# Shaping a nanobody against holo-[acyl-carrier-protein] synthase

The target is bacterial holo-[acyl-carrier-protein] synthase, the enzyme that attaches the phosphopantetheine arm to acyl carrier protein. The binder is a 118-residue nanobody, numbered sequentially along its chain rather than by an antibody scheme.

Target sequence: MLDIEIKGTGIDIIEVSRVNRLIDKYGDDFISKVFTENEWRYCSSKSNPSIHLSLRIAAKEAVAKALGWQKHSIPWKDIEYNVDDEVPKVILNGRLKALAVERGIHKIIVSGTHSKEYAVCNAIAVSK

Starting nanobody: QVQLQESGGGLVQPGGSLRLSCAASGSIISILVMGWYRQVPGKERELVATIMTSGRTTFADSARGRFTISRGNAKNTVYLQMNNLKPEDTAVYYCWSWRTRNNGQKTWGQGTQVTVSS

Folding the sequences together gives this model.
């Protein structure tokens, strides 16, 4: 039996209206900075893209916290939140992947939900 | 209010091409994204392509390489060029637009039929 250790946790909640204001102000500069092409394709396929984009931001914040990322800016595209076979999964790249490897983190478990007004996501970083 | 009008649909043989147009009118200033969906009867609408006001585009895997999307000079018209059409491309094609001010909701056109058959 392998030992499994929780290396960190994170949770984040965000107002959909705040995300809307950022999108309204910055347009594609904001979208292209924060979301991967896969995330944008998925969210833009939904009837209300703002809700699903907000959930990705909450997920990215929660994952960064769970990994112990302490710099002021998150490399947003290093964290990709996908839905595959009805289960949300996180793909790490770049600096966040390097941090996860350094800390012995094998998997990040996420769970997210939303209403019309809020999106929330938690993340649990686990070892082997 | 934004209104969208599609045109350019029709009947074409396999391997053929069609160009769809979508003109936006009304309160168009803050439209961030325009694009195309298609719907086969009995199925949900599926994304085909999007184009941002910046010119950045995205495509569904089924459309990549065969379809291109572009904006007209006035930025209120988009075009979907569909090449090497296959019977499975048969669907009603809907233009859509998105801006945050519509409670984050998309606006849809009435649709234009594309039929690919011999």
């Amino acid at each position: 039996m392998l030992d499994i250790e929780i290396k960190g946790t994170g949770i984040d909640i965000i107002e959909v209206s705040r995300v809307n204001r950022l999108i309204d102000k910055y347009g594609d500069d904001f979208i292209s900075k924060v979301f991967t092409e896969n995330e944008w394709r998925y969210c833009s396929s939904k009837s209300n893209p703002s809700i699903h984009l907000s959930l990705r931001i909450a997920a990215k914040e929660a994952v960064a916290k769970a990994l112990g990322w302490q710099k002021h800016s998150i490399p947003w595209k290093d964290i990709e939140y996908n839905v595959d076979d009805e289960v949300p999964k996180v793909i790490l790249n770049g600096r966040l992947k390097a941090l996860a490897v350094e800390r012995g983190i094998h998997k990040i478990i996420v769970s997210g939900t939303h209403s019309k007004e809020y999106a929330v996501c938690n993340a649990i970083a686990v070892s082997k | 209010q934004v209104q969208l009008q599609e045109s350019g649909g029709g009947l074409v043989q396999p391997g053929g091409s069609l160009r769809l147009s979508c003109a936006a009118s009304g309160s168009i200033i803050s439209i961030l994204v325009m694009g195309w969906y298609r719907q086969v009867p009995g199925k949900e609408r599926e994304l085909v392509a999007t184009i941002m006001t910046s010119g950045r585009t995205t495509f569904a895997d089924s459309a990549r390489g065969r379809f291109t999307i572009s904006r007209g000079n006035a930025k209120n018209t988009v075009y979907l060029q569909m090449n090497n059409l296959k019977p499975e491309d048969t669907a009603v094609y809907y233009c859509w637009s998105w801006r945050t001010r519509n409670n984050g909701q998309k606006t849809w056109g009435q649709g234009t039929q594309v039929t690919v058959s011999s």

The site on the target is mostly helical. It presents nonpolar side chains (I23, I31, W40, P49, L53), acidic ones (D24, D28, E37), the basic R41 and a loop from K46 to N48. All structures and binding outcomes here come from computation, and none is a measurement. Each design is made from the running best, initially the starting nanobody, and compared with it.

## 1. T58->S

The edit T58->S in CDR2 leaves predicted binding about the same. Threonine only grazes the target's E37 and W40, and serine is similarly remote from E37 and R41, so the lost methyl group seems to matter little. The starting nanobody remains the running best.

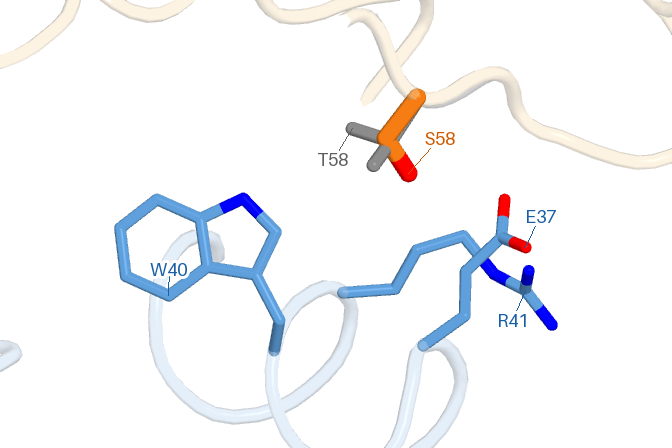
T58->S beside the target's E37, W40 and R41, with the old side chain gray, the new one orange and target residues blue. The close-ups each come from a single predicted structure, whose polar contacts are dashed; the text goes by what most predictions agree on, which may be fewer bonds.

## 2. R56->F and T100->N

With R56->F in CDR2 and T100->N in CDR3, the design comes out behind in the prediction. Phenylalanine cannot replace arginine's salt bridge to the target's D28 and finds no steady partner. Asparagine gains a hydrogen bond to the target's D24 and keeps I23, but loses N20. The salt bridge is a plausible cause, though the paired edits cannot be separated. Both are dropped.

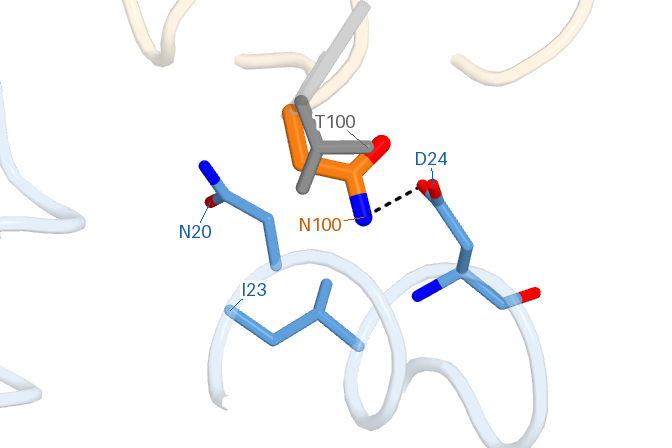
T100->N near the target's N20, I23 and D24.

## 3. T57->K

T57->K has a neutral predicted effect. Neither side chain at this CDR2 position makes steady contact with the target, so the added charge apparently has nothing to act on. The running best is unchanged.

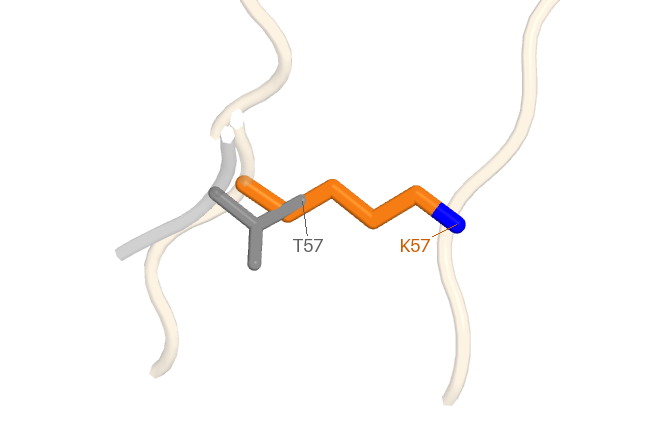
T57->K, with no target residue close enough to be drawn.

## 4. W98->G and T100->S

Together, the CDR3 edits W98->G and T100->S make predicted binding far weaker, and the variant cannot be placed on the target with confidence. Tryptophan had rested against the target's I23, W40, P49 and S50, and threonine against N20 and I23. Removing the indole probably empties a largely nonpolar patch, although the smaller residue at 100 may contribute. Neither edit is kept.

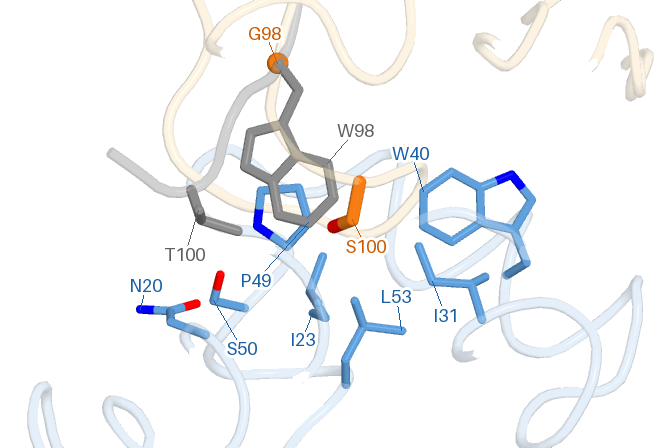
W98->G and T100->S, laid onto the earlier design's pose, near the target's N20, I23, W40, P49 and S50.

## 5. Q105->N

Predicted binding holds level after Q105->N in CDR3. The shorter amide still touches the target's N48 and adds a hydrogen bond to it. Such a bond may earn little when water can satisfy both partners equally well. Glutamine stays.

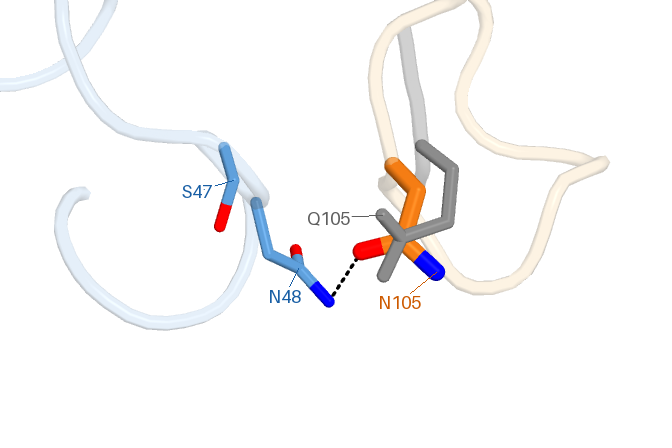
Q105->N beside the target's S47 and N48.

## 6. R56->L

R56->L is predicted to destabilize the complex, and no reliable pose emerges. This time the arginine is changed alone. Leucine offers bulk but no charge for the target's D28, which suggests that the salt bridge matters. The edit is discarded.

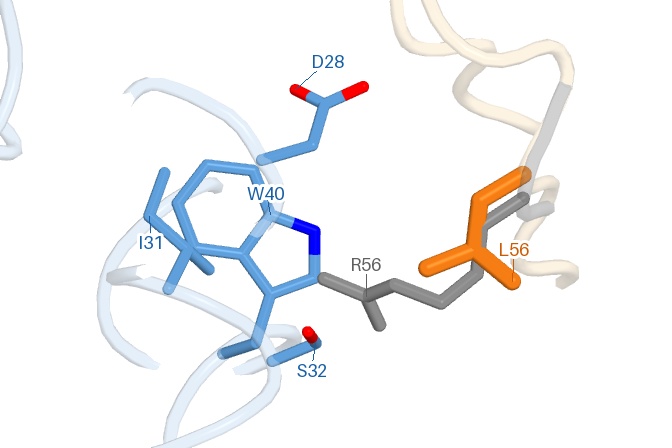
R56->L near the target's D28, I31, S32 and W40.

## 7. S54->D

For S54->D in CDR2, the predicted effect is negative, and the binder's placement becomes uncertain. Serine had donated a hydrogen bond to the target's D28. Aspartate would remove that donor and set one carboxylate beside another, a likely source of repulsion. Serine is retained.

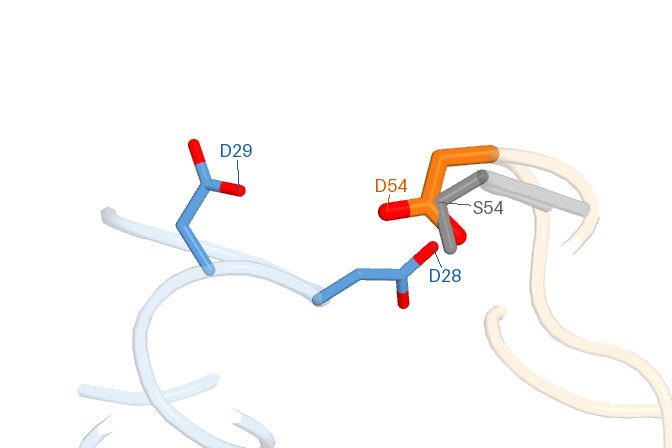
S54->D beside the target's D28 and D29.

## 8. R56->A

The design carrying R56->A falls behind in the prediction, again without a dependable pose. Aromatic, aliphatic and small replacements all give up the salt bridge to the target's D28, so missing charge is a better common explanation than size. Arginine stays.

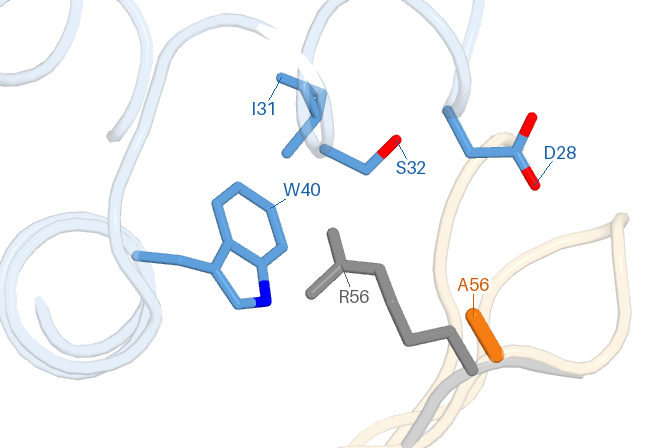
R56->A near the target's D28, I31, S32 and W40.

## 9. W98->Y and R101->S

Combining W98->Y and R101->S in CDR3 gives weaker predicted binding. Tyrosine keeps the target's P49 and forms a hydrogen bond with S50, but no longer reaches I23 or W40. Position 101 only skims the target's D24 before and after. The reduced nonpolar coverage at 98 is the likelier cause, though it is not isolated. Neither edit is carried forward.

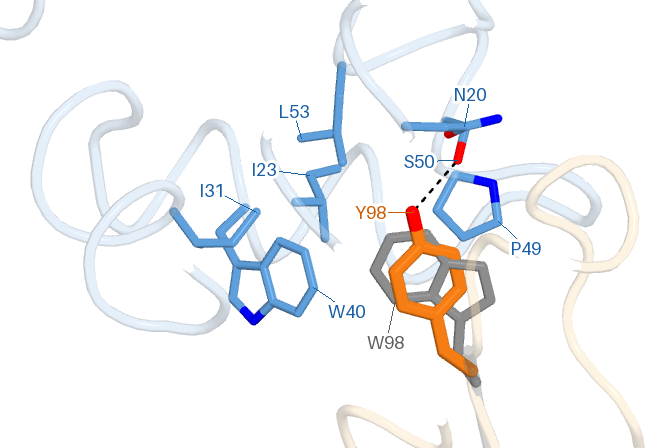
W98->Y among the target's I23, W40, P49 and S50.

## 10. M52->F and G104->S

With M52->F in CDR2 and G104->S in CDR3, the design comes out ahead in the prediction. Phenylalanine preserves methionine's contacts with the target's D28 and W40 and also reaches I31, plausibly covering this nonpolar surface more fully. Where glycine merely brushed the target, serine forms a hydrogen bond to N48, while the binder's N103 loses its backbone bond to that residue. Neither edit can take sole credit, and both enter the new running best.

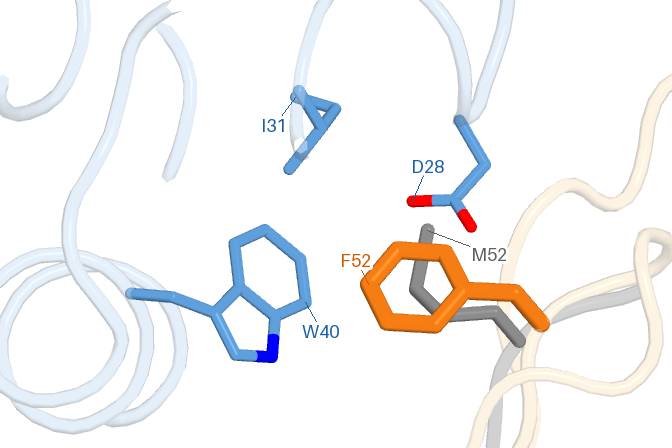
M52->F against the target's D28, I31 and W40.

## 11. S104->D

S104->D makes no clear difference to predicted binding. Aspartate trades the hydrogen bond with the target's N48 for bonds to the side chain and backbone of S50, while still touching N48. The cost of taking a carboxylate out of water may offset these gains. The running best keeps serine.

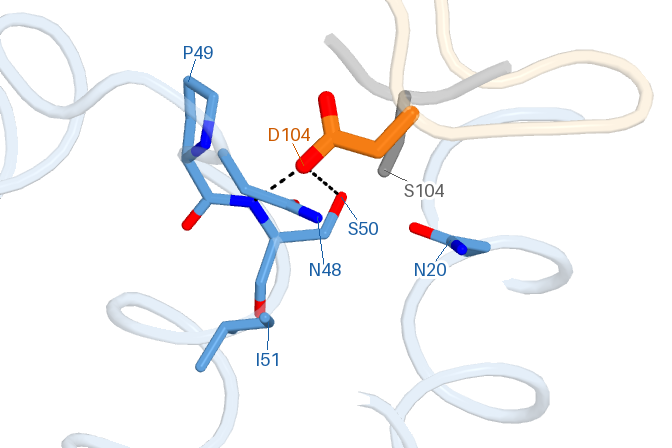
S104->D beside the target's N48, P49 and S50.

## 12. F52->L and S54->D

The CDR2 pair F52->L and S54->D is predicted to destabilize the complex greatly, leaving no trustworthy pose. The edits remove the ring lying against the target's D28, I31 and W40, along with serine's hydrogen bond to D28. S54->D alone carried a smaller predicted penalty, so leucine may add to the damage, but that comparison comes from an earlier background. Both edits are dropped.

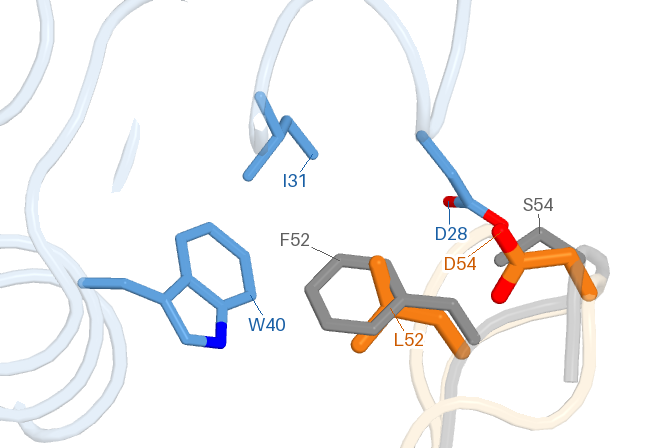
F52->L and S54->D near the target's D28, I31 and W40.

## 13. F59->H

After F59->H in CDR2, the prediction is essentially unchanged. Phenylalanine has only glancing contact with the target's E37 and R41, and histidine with R41, so the position appears peripheral. Phenylalanine remains.

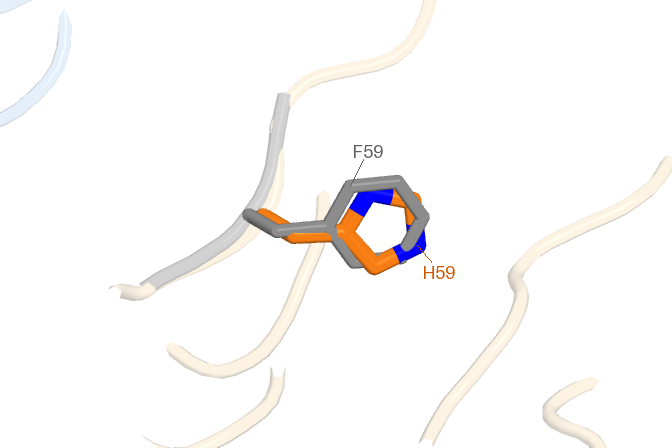
F59->H, with no target residue near enough to be shown.

## 14. T100->V

T100->V makes predicted binding stronger. In the running best, threonine touches the target's I23, whereas valine touches both I23 and N20. The two side chains have nearly the same shape, so exchanging a hydroxyl for a methyl group probably suits the nonpolar I23 better. This agrees with the earlier polar replacements, though those came with other edits. Valine joins the running best.

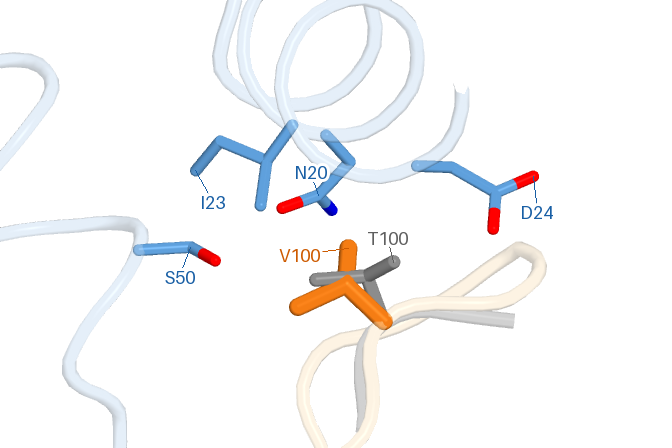
T100->V near the target's N20, I23, D24 and S50.

## 15. K106->P

The CDR3 edit K106->P is predicted to stabilize the complex. Lysine had formed hydrogen bonds to the target's backbone at S44 and K46 and touched S47 and P49. Proline keeps only P49, while the binder's W96 gains contact with the target's W40. These contacts do not readily explain the gain, although holding a long, charged side chain against the loop may have been costly. This design becomes the running best.

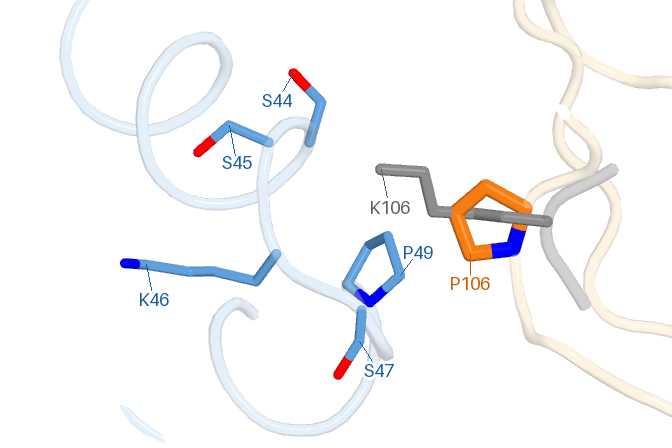
K106->P beside the target's S44, K46, S47 and P49.

## 16. S104->G and P106->G

With S104->G and P106->G, the design is about level in the prediction. Serine's bond to the target's N48 and proline's contact with P49 give way to backbone-to-backbone hydrogen bonds, from G104 to S50 and from G106 to S47. The main chain seems able to compensate, so neither serine's hydroxyl nor proline's rigidity looks essential. The running best stands.

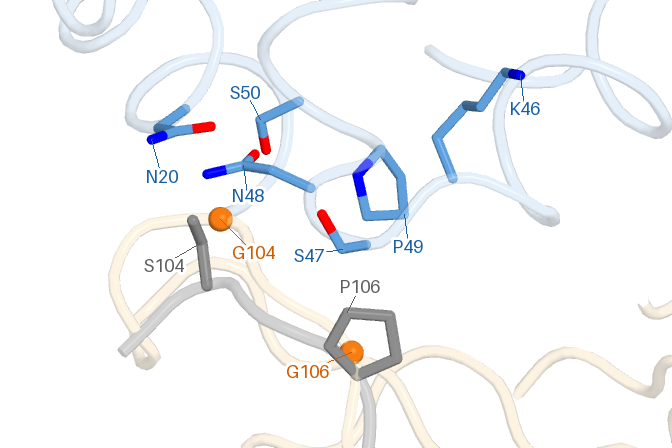
S104->G and P106->G along the target's S47, N48, P49 and S50.

## 17. F52->Y

For F52->Y, the predicted effect is strongly negative. Tyrosine retains the contacts with the target's D28, I31 and W40 and even adds a hydrogen bond to W40, so the contacts alone do not account for the loss. The hydroxyl may crowd a snug space or be costly to bury. Phenylalanine is kept.

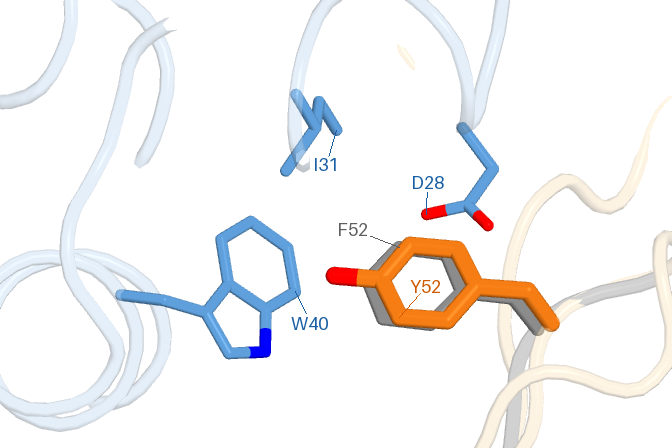
F52->Y against the target's D28, I31 and W40.

## The best design and what the target wants

The best design overall is design 15, which carries M52->F, T100->V, G104->S and K106->P. It comes out far ahead of the starting nanobody in the prediction, and its modelled interface is moderately confident.

Final nanobody: QVQLQESGGGLVQPGGSLRLSCAASGSIISILVMGWYRQVPGKERELVATIFTSGRTTFADSARGRFTISRGNAKNTVYLQMNNLKPEDTAVYYCWSWRVRNNSQPTWGQGTQVTVSS

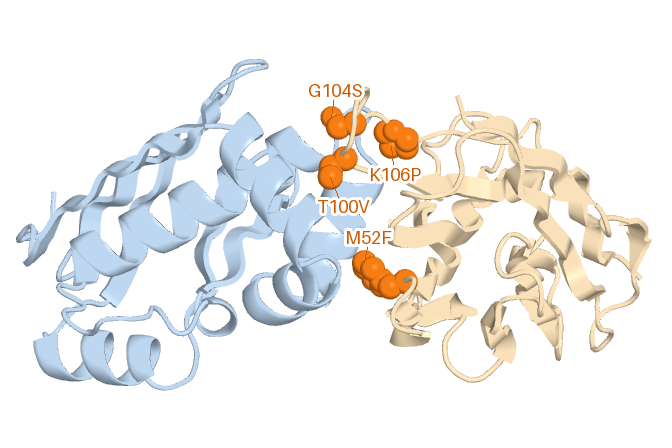
The final complex, with the target pale blue, the binder pale orange and the side chains that differ from the start as orange spheres.

The predictions favor close nonpolar coverage of the target's I23, I31, W40 and P49. On the binder, this means tryptophan at 98, phenylalanine at 52 and a compact nonpolar residue such as valine at 100. They also favor complementing the target's D28 with arginine at binder position 56 and a small hydrogen-bond donor at 54.

Binder positions 57, 58, 59, 104 and 105 tolerate the replacements tried. At 106, proline is favored over lysine, and glycine does about as well when paired with glycine at 104.

The predictions argue against an acid at 54, an uncharged residue at 56, tyrosine at 52 and, on the evidence of paired edits, a smaller side chain at 98. An extra hydrogen bond is not by itself a reason to expect stronger binding at this site.